The surface covered by this nanobody is a set of strands and short loops on a Rieske (2Fe-2S) domain protein from Metallosphaera, where nonpolar side chains lie among charged ones. All structures and outcomes here are computed by prediction, and none comes from a binding measurement.

Target sequence: MSREVEFFEVKGYPLMIFRDEGKERIWLAGCPHKRRPLSNSQVSGKVIRCPFHGAEFDLSSGRLVKPPDSKTPCPNDCSLVEVKLVNGEPLFSREPFVPSLPRKE

Starting binder sequence: EVQLVESGGGLVQAGGSLRLSCAASGFTISDYTMYWYRQAPGKQRVVVASILSVGIKTYSNSVKGRFTISRDNAKNTVYLQMNSLKPEDTAVYYCARETLGFGIGDHHWGQGTQVTVSS

Folding the sequences together gives this model.
């Protein structure tokens, strides 16, 4: 069975939609570890891998399934933020963020 | 009261077309993600197509290129245009509206309409 992740944007938030086993879920396309973009990330089966520190998330549940390889630990609620769209507005399961690339030091 | 009433199902020969309708009441369809699901005999209910409130449409791989979801907001009605029908498309088709609770109960469902595709 082929699974697809599609990326899109609403009101400045990058989002991704995943279909699995007849269900469909929308996630914020941002890694909660250090708030990096998940756009263009590797997807293998139902797992998306953040390219910055290698954290992996299950797209069916949003749960972290492989911790980041980083000195900075994942926050306590290190899971994907779920999204619902109502009248063109995103609702978030918790406080959202706009993902950003690392700054040059 | 949220109500969803499907119509347009029937018996059709393989290669034929049908258009399903879902008349909605008790809410505005353009405010919510609306779905078509189907349930084949002996199988679980699976999503076939969706239309998000922002108008983005999604399809399962099995129906991509053959089915089109659309809506008429003035009639508060969602459609599923089904072309190039195959016997594998035989199922009860359900219209659904998403709920807004994260991790809580699935959808509001219609009663379903039977589609039977003969070879």
């Amino acid at each position: 069975m082929s699974r697809e992740v599609e990326f899109f944007e609403v009101k400045g938030y990058p989002l991704m939609i995943f279909r699995d086993e007849g269900k469909e879920r929308i996630w914020l396309a941002g890694c909660p570890h250090k708030r990096r973009p998940l756009s263009n990330s590797q997807v293998s089966g139902k797992v998306i891998r953040c390219p910055f520190h290698g954290a992996e998330f299950d797209l069916s549940s949003g749960r972290l399934v492989k911790p980041p390889d980083s000195k900075t630990p994942c926050p306590n609620d290190c899971s994907l933020v779920e999204v619902k769209l109502v009248n063109g507005e995103p609702l978030f399961s918790r406080e959202p963020f706009v993902p950003s690339l690392p700054r040059k030091e | 009261e949220v109500q969803l009433v499907e119509s347009g199902g029937g018996l059709v020969q393989a290669g034929g077309s049908l258009r399903l309708s879902c008349a909605a009441s008790g809410f505005t369809i353009s405010d919510y993600t609306m779905y078509w699901y189907r349930q084949a005999p002996g199988k679980q209910r699976v999503v076939v197509a969706s239309i998000l409130s922002v108008g983005i449409k999604t399809y399962s791989n099995s129906v991509k290129g053959r089915f089109t979801i659309s809506r008429d907001n003035a009639k508060n009605t969602v459609y599923l245009q089904m072309n190039s029908l195959k016997p594998e498309d035989t199922a009860v088709y359900y219209c659904a509206r998403e709920t807004l609770g994260f991790g809580i109960g699935d959808h509001h469902w219609g009663q379903g309409t039977q589609v039977t595709v003969s070879s």

Numbering is sequential along each chain, with no antibody scheme. Each trial makes one or more substitutions in the best binder so far, the incumbent, and is compared with it.

What happens when binder phenylalanine 102, in CDR3, changes to leucine? The modelled interaction gets much weaker. Phe102 nestles against target Glu82, Val83, Lys84, Leu91, Phe92 and Ser93, whereas the leucine variant cannot be placed reliably. Nonpolar character alone seems insufficient here.

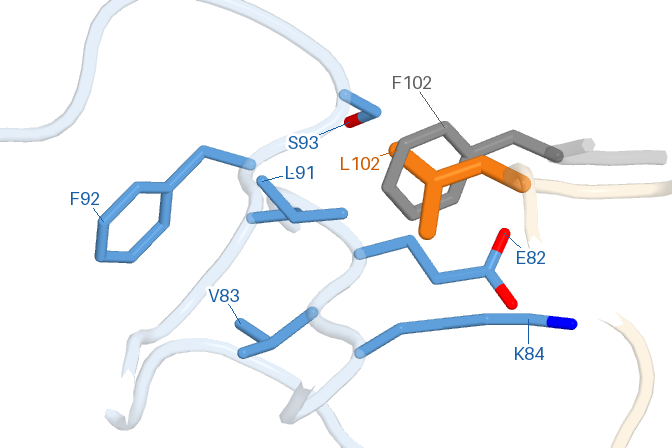
Phenylalanine 102 (gray) to leucine (orange), with target Glu82, Val83, Lys84, Leu91, Phe92 and Ser93 in blue. In every panel, a dashed line is a polar contact in that particular model; the text counts only contacts that most of the models share.

How does glycine 105 to aspartate, also in CDR3, fare? It scores above the incumbent and is carried forward. Glycine has no lasting partner, but Asp105 forms salt bridges with target Lys23 and Arg25. This charge pairing probably outweighs a lost hydrogen bond between binder Asn61 and target Ser2.

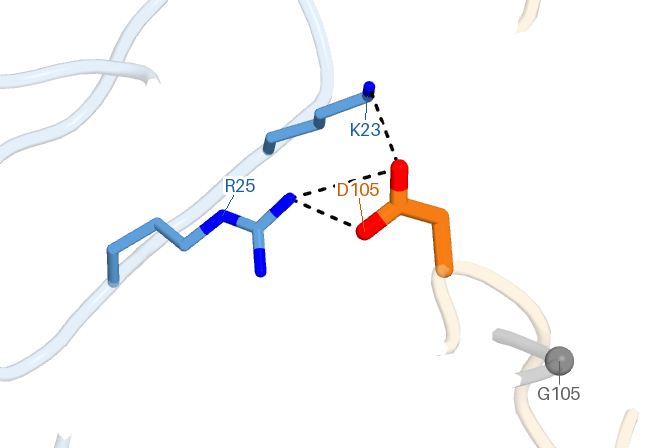
Glycine 105 to aspartate near target Lys23 and Arg25, with the old binder overlaid on the new pose.

What follows from isoleucine 56 to lysine in CDR2? The substitution is predicted to stabilize the complex and is kept. Lysine's long chain preserves the packing against target Phe8, while its amine pairs with target Glu6, an apparently useful combination. Binder Lys64 gives up its own bridge to Glu6, and the binder's Gly103 backbone gains a hydrogen bond to target Glu82.

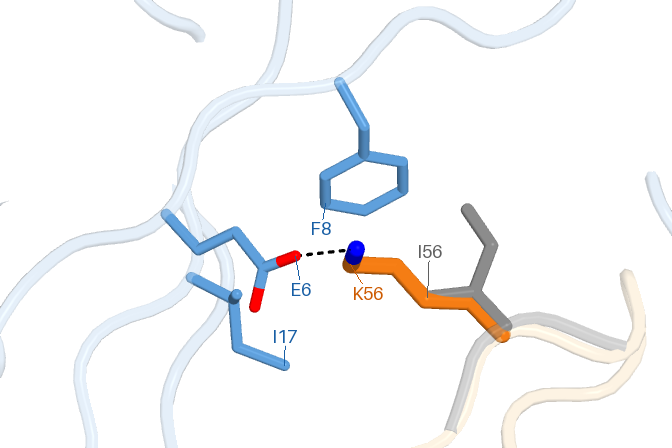
Isoleucine 56 to lysine, beside target Glu6, Phe8 and Ile17.

And lysine 56 to tyrosine? This scores below the incumbent, so lysine stays. Tyrosine trades the salt bridge to target Glu6 for a hydrogen bond and no longer rests on target Phe8, which may explain the decline.

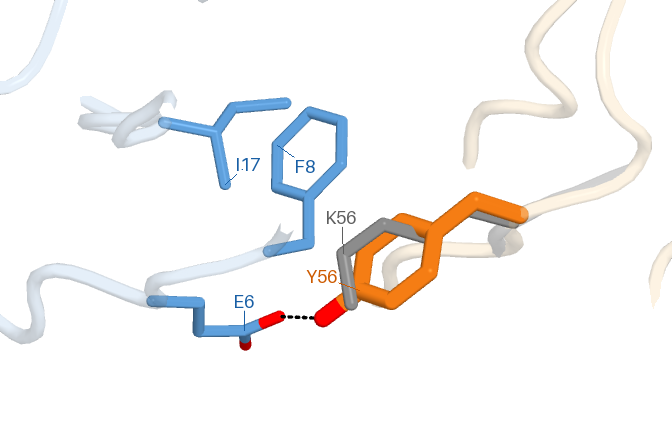
Lysine 56 to tyrosine, with target Glu6, Phe8 and Ile17.

What do glycine 101 to glutamine and phenylalanine 102 to asparagine do together? They are predicted to be strongly deleterious. Neither new CDR3 residue holds a steady contact, and backbone hydrogen bonds from binder positions 99, 101 and 103 to the target vanish. Losing the ring is a plausible cause, though the substitutions are not separated.

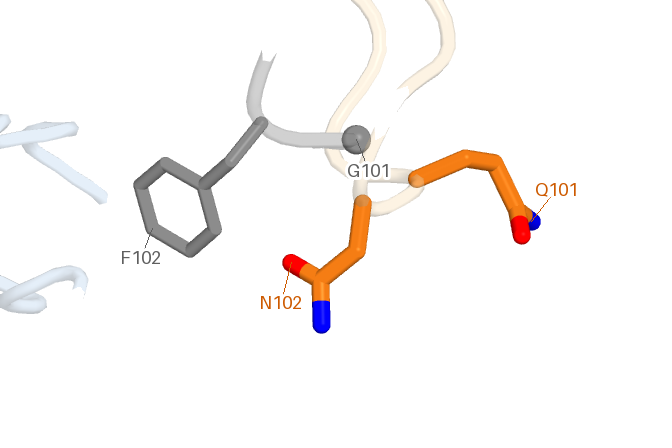
Glycine 101 to glutamine and phenylalanine 102 to asparagine, with the old binder overlaid on the new pose.

How does CDR2 respond to threonine 58 to aspartate plus tyrosine 59 to asparagine? The modelled interaction gets weaker. Thr58 hydrogen-bonds to target Glu24; aspartate instead forms a salt bridge with target Arg19 but lies near the target's acidic Glu6 and Glu24, where repulsion may dominate. Position 59 keeps its backbone bond to Arg19.

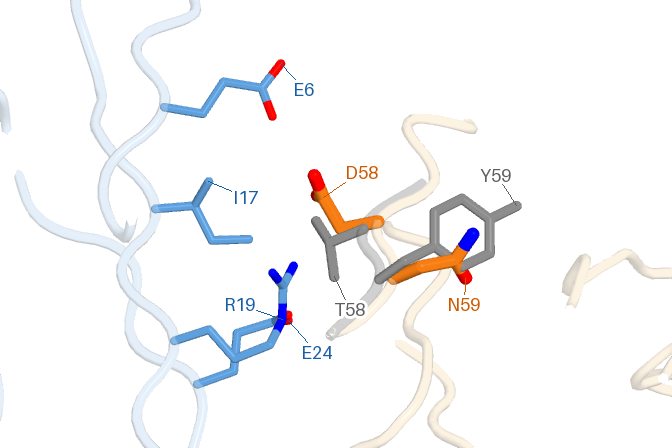
Threonine 58 to aspartate and tyrosine 59 to asparagine, with target Glu6, Ile17, Arg19 and Glu24.

What about tyrosine 59 to glutamate with phenylalanine 102 to histidine? The pair scores far below the incumbent. Histidine keeps most of the ring's neighbours and adds hydrogen bonds, but stops packing against target Leu91. Glu59 only grazes target Arg19, and binder Val47 loses its backbone bond to target Glu21. The new polar contacts apparently fail to compensate.

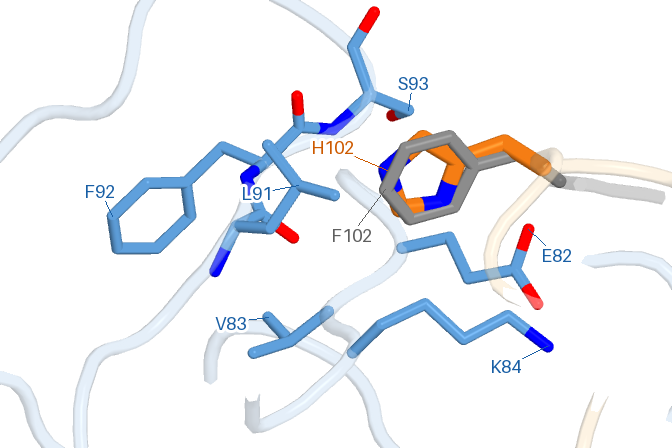
Phenylalanine 102 to histidine, among target Glu82 to Lys84 and Leu91 to Ser93.

Where does phenylalanine 102 to glutamine lead on its own? It is predicted to destabilize the complex greatly. Glutamine finds no stable contact, and binder Gly103 and Asp105 lose their respective links to target Glu82 and Arg25. The ring may therefore help position the surrounding loop.

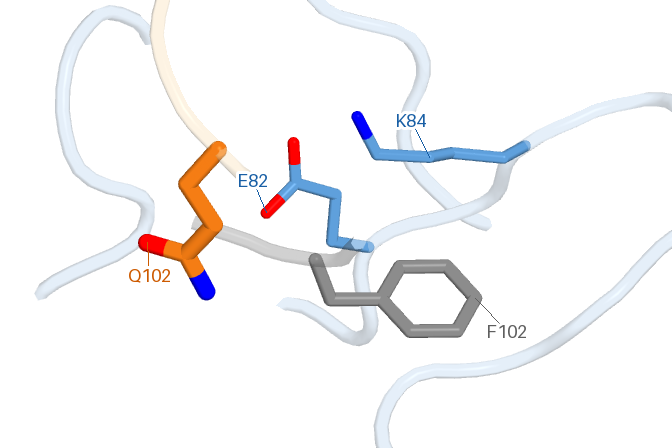
Phenylalanine 102 to glutamine near target Glu82 and Lys84, with the old binder overlaid on the new pose.

What comes of valine 54 to proline with threonine 58 to tyrosine? The modelled interaction gets far weaker. In the incumbent's CDR2, Val54 touches target Val10, Leu85 and Gly88, and Thr58 bonds to target Glu24. The variant has no dependable placement, so backbone strain from proline and crowding from tyrosine remain guesses.

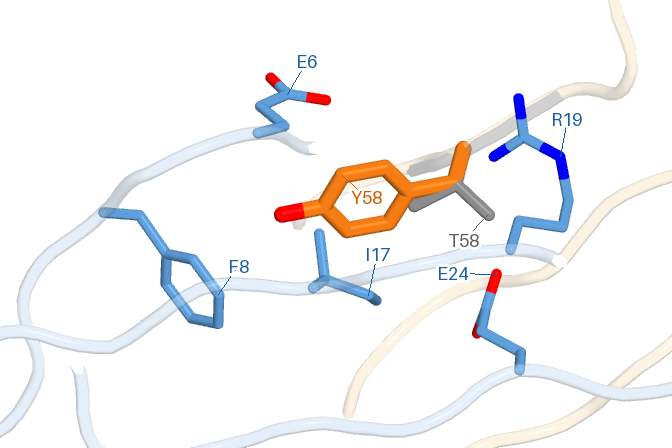
Threonine 58 to tyrosine near target Glu6, Arg19 and Glu24, with the variant overlaid on the earlier pose.

How does tyrosine 59 to alanine combine with phenylalanine 102 to histidine? The combination is predicted to be deleterious. Histidine again bonds to target Glu82 and loses the packing against target Leu91, while Ala59 retains the backbone bond to target Arg19. The drop is smaller than with Glu59, suggesting that alanine is better tolerated there.

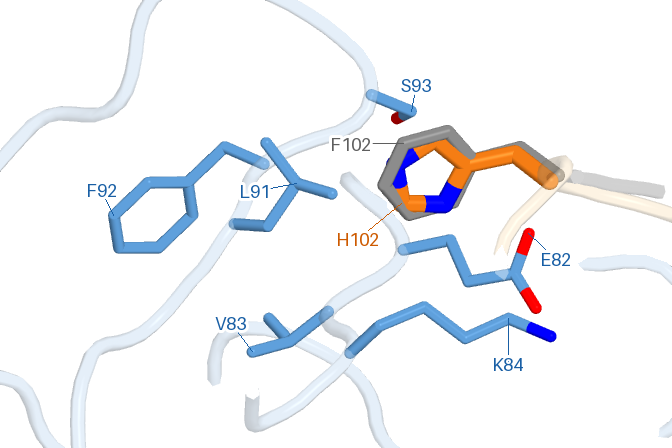
Phenylalanine 102 to histidine, with target Glu82, Lys84, Leu91 and Phe92 among its neighbours.

What if valine 54 goes to glycine and lysine 56 to tyrosine? The variant scores far below the incumbent. Its position on the target is uncertain, and it lacks both the side chain that meets target Val10 and the charge that pairs with target Glu6. Tyr56 alone costs less, so removing valine probably adds to the damage.

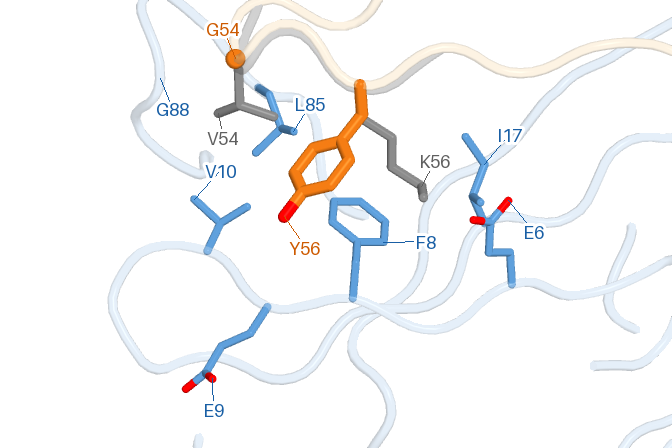
Valine 54 to glycine and lysine 56 to tyrosine near target Glu6, Phe8 and Val10, overlaid on the earlier pose.

What is the effect of serine 30 to lysine in CDR1? It is predicted to be neutral, and serine stays. Serine only brushes target Asn87 and lysine finds no regular partner, so little seems to depend on this side chain.

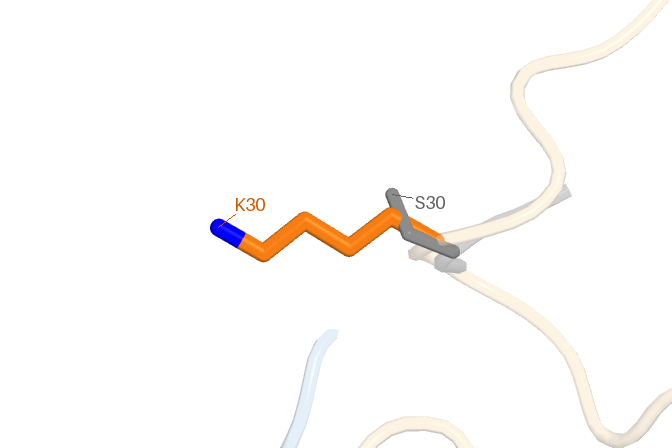
Serine 30 to lysine, with no target residue near enough to draw.

How does serine 50 to aspartate, in CDR2, turn out? It is predicted to destabilize the complex severely. Serine's hydrogen bond to target Glu24 gives way to two neighbouring negative charges, which presumably repel. Binder framework residues Val46 and Val47 also lose contacts with target Glu21.

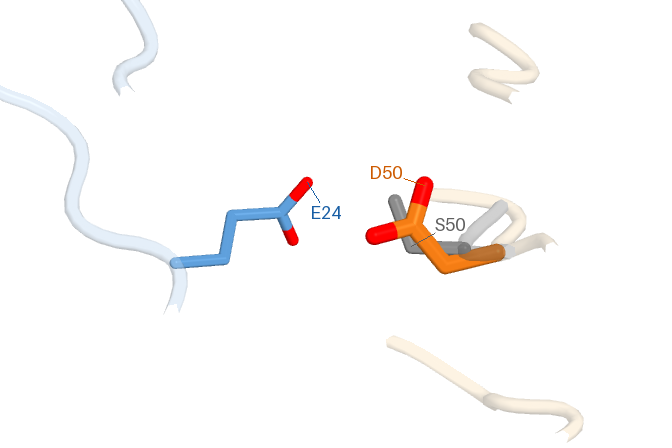
Serine 50 to aspartate, beside target Glu24.

What do glycine 101 to aspartate and isoleucine 104 to serine do in CDR3? The modelled interaction gets stronger, and both join the incumbent. The local contacts do not explain this: position 101 loses its backbone bond to target Lys84, and Ser104 merely skims target Arg25 where isoleucine skimmed Lys84. The benefit may be indirect, since binder Gly103 gains a backbone bond to Arg25, and binder Val46 and Val47 settle against target Gly22 and Lys23.

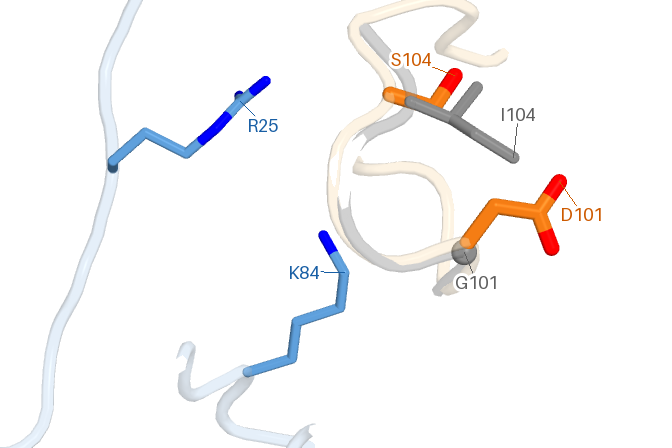
Glycine 101 to aspartate and isoleucine 104 to serine, with target Arg25 and Lys84.

And glutamate 98 to aspartate with histidine 107 to tyrosine, in the same loop? This variant scores below the incumbent. The shorter acid still pairs with target Lys84, and position 107, previously free, only grazes target Glu24. Binder Gly103 loses its bond to target Arg25, but packing is gained elsewhere, leaving the cause unclear.

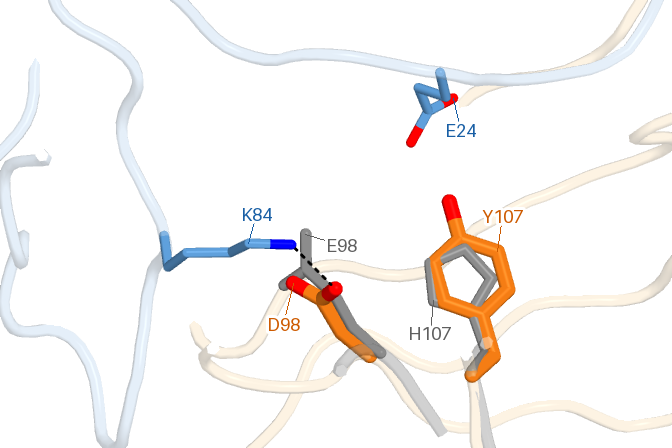
Glutamate 98 to aspartate and histidine 107 to tyrosine, with target Glu24 and Lys84.

What results from leucine 52 to asparagine in CDR2? The substitution is predicted to be highly deleterious. Leucine lies against target Phe8, Ile26 and Leu85. Asparagine bonds to target Glu24 instead, while binder Tyr35 and Ser50 lose their contacts with that residue. A polar amide seems poorly suited to covering the hydrophobic patch.

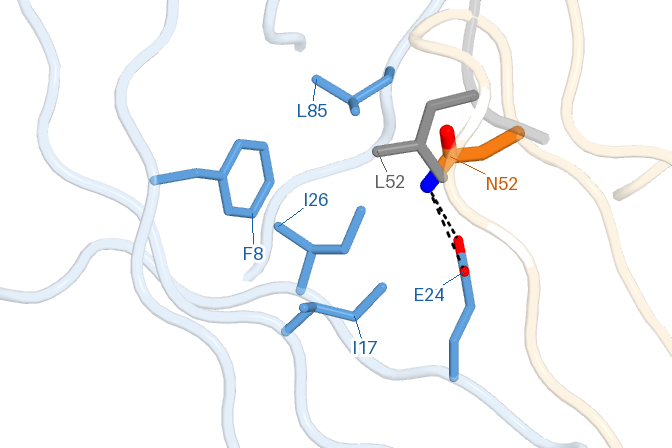
Leucine 52 to asparagine, with target Phe8, Ile17, Glu24, Ile26 and Leu85.

How does valine 54 to isoleucine compare? It scores about level with the incumbent, which keeps valine. Packing shifts from target Val10 and Gly88 to target Phe8 and Leu85, apparently an even exchange.

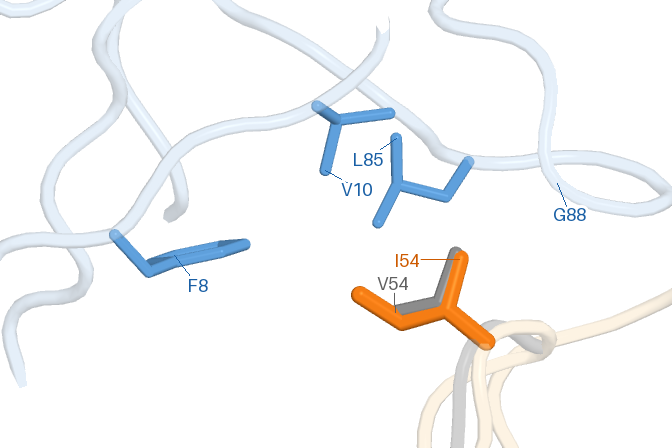
Valine 54 to isoleucine, with target Phe8, Val10, Leu85 and Gly88.

What happens with serine 104 to glycine? The modelled interaction is essentially unchanged, and serine remains. Either residue makes only glancing contact with target Arg25, suggesting that the hydroxyl contributes little.

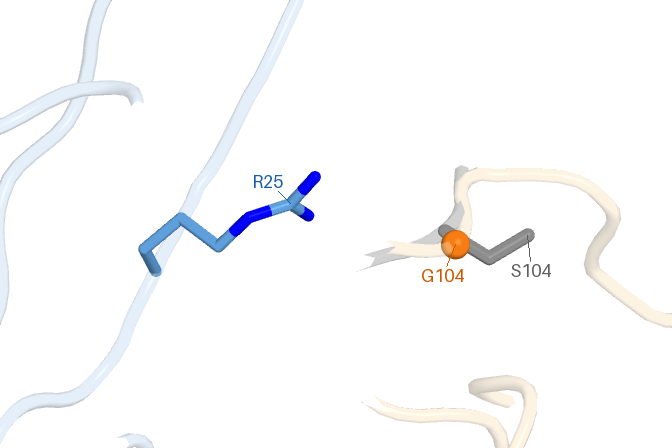
Serine 104 to glycine, near target Arg25.

The best design overall carries isoleucine 56 to lysine, glycine 101 to aspartate, isoleucine 104 to serine and glycine 105 to aspartate. It scores far above the start, and its interface is predicted with confidence.

Final binder sequence: EVQLVESGGGLVQAGGSLRLSCAASGFTISDYTMYWYRQAPGKQRVVVASILSVGKKTYSNSVKGRFTISRDNAKNTVYLQMNSLKPEDTAVYYCARETLDFGSDDHHWGQGTQVTVSS

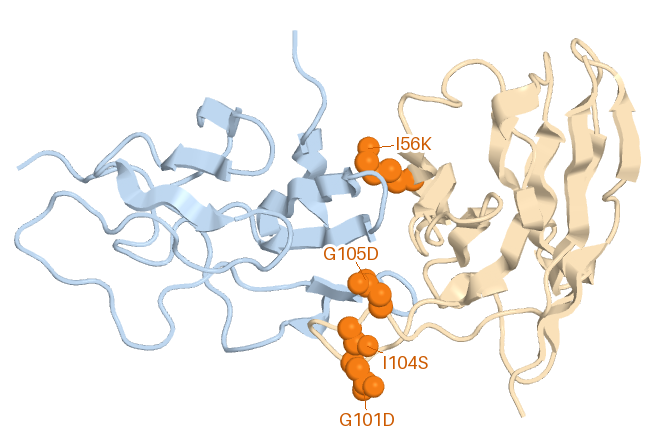
The whole final complex, with the target pale blue, the binder pale orange and side chains that differ from the start as orange spheres.

Against this target, the predictions favor two nonpolar anchors. One is phenylalanine at binder position 102, lying against target residues 82 to 84 and 91 to 93. The other is leucine at 52 on target Phe8, Ile26 and Leu85, supported by valine or isoleucine at binder position 54.

Around these anchors they favor matched charges: binder Lys56 for target Glu6, and binder Asp105 for target Lys23 and Arg25. The best design also pairs its Glu98 with target Lys84 and offers the small hydroxyl side chains of Ser50 and Thr58 to target Glu24. Binder positions 30 and 104 appear more forgiving.

The predictions disfavor acids beside target Glu24, leucine or polar residues in place of binder Phe102, asparagine at 52 and tyrosine at 56. Glycine and proline at 54 also look best avoided, though each appears only alongside another substitution.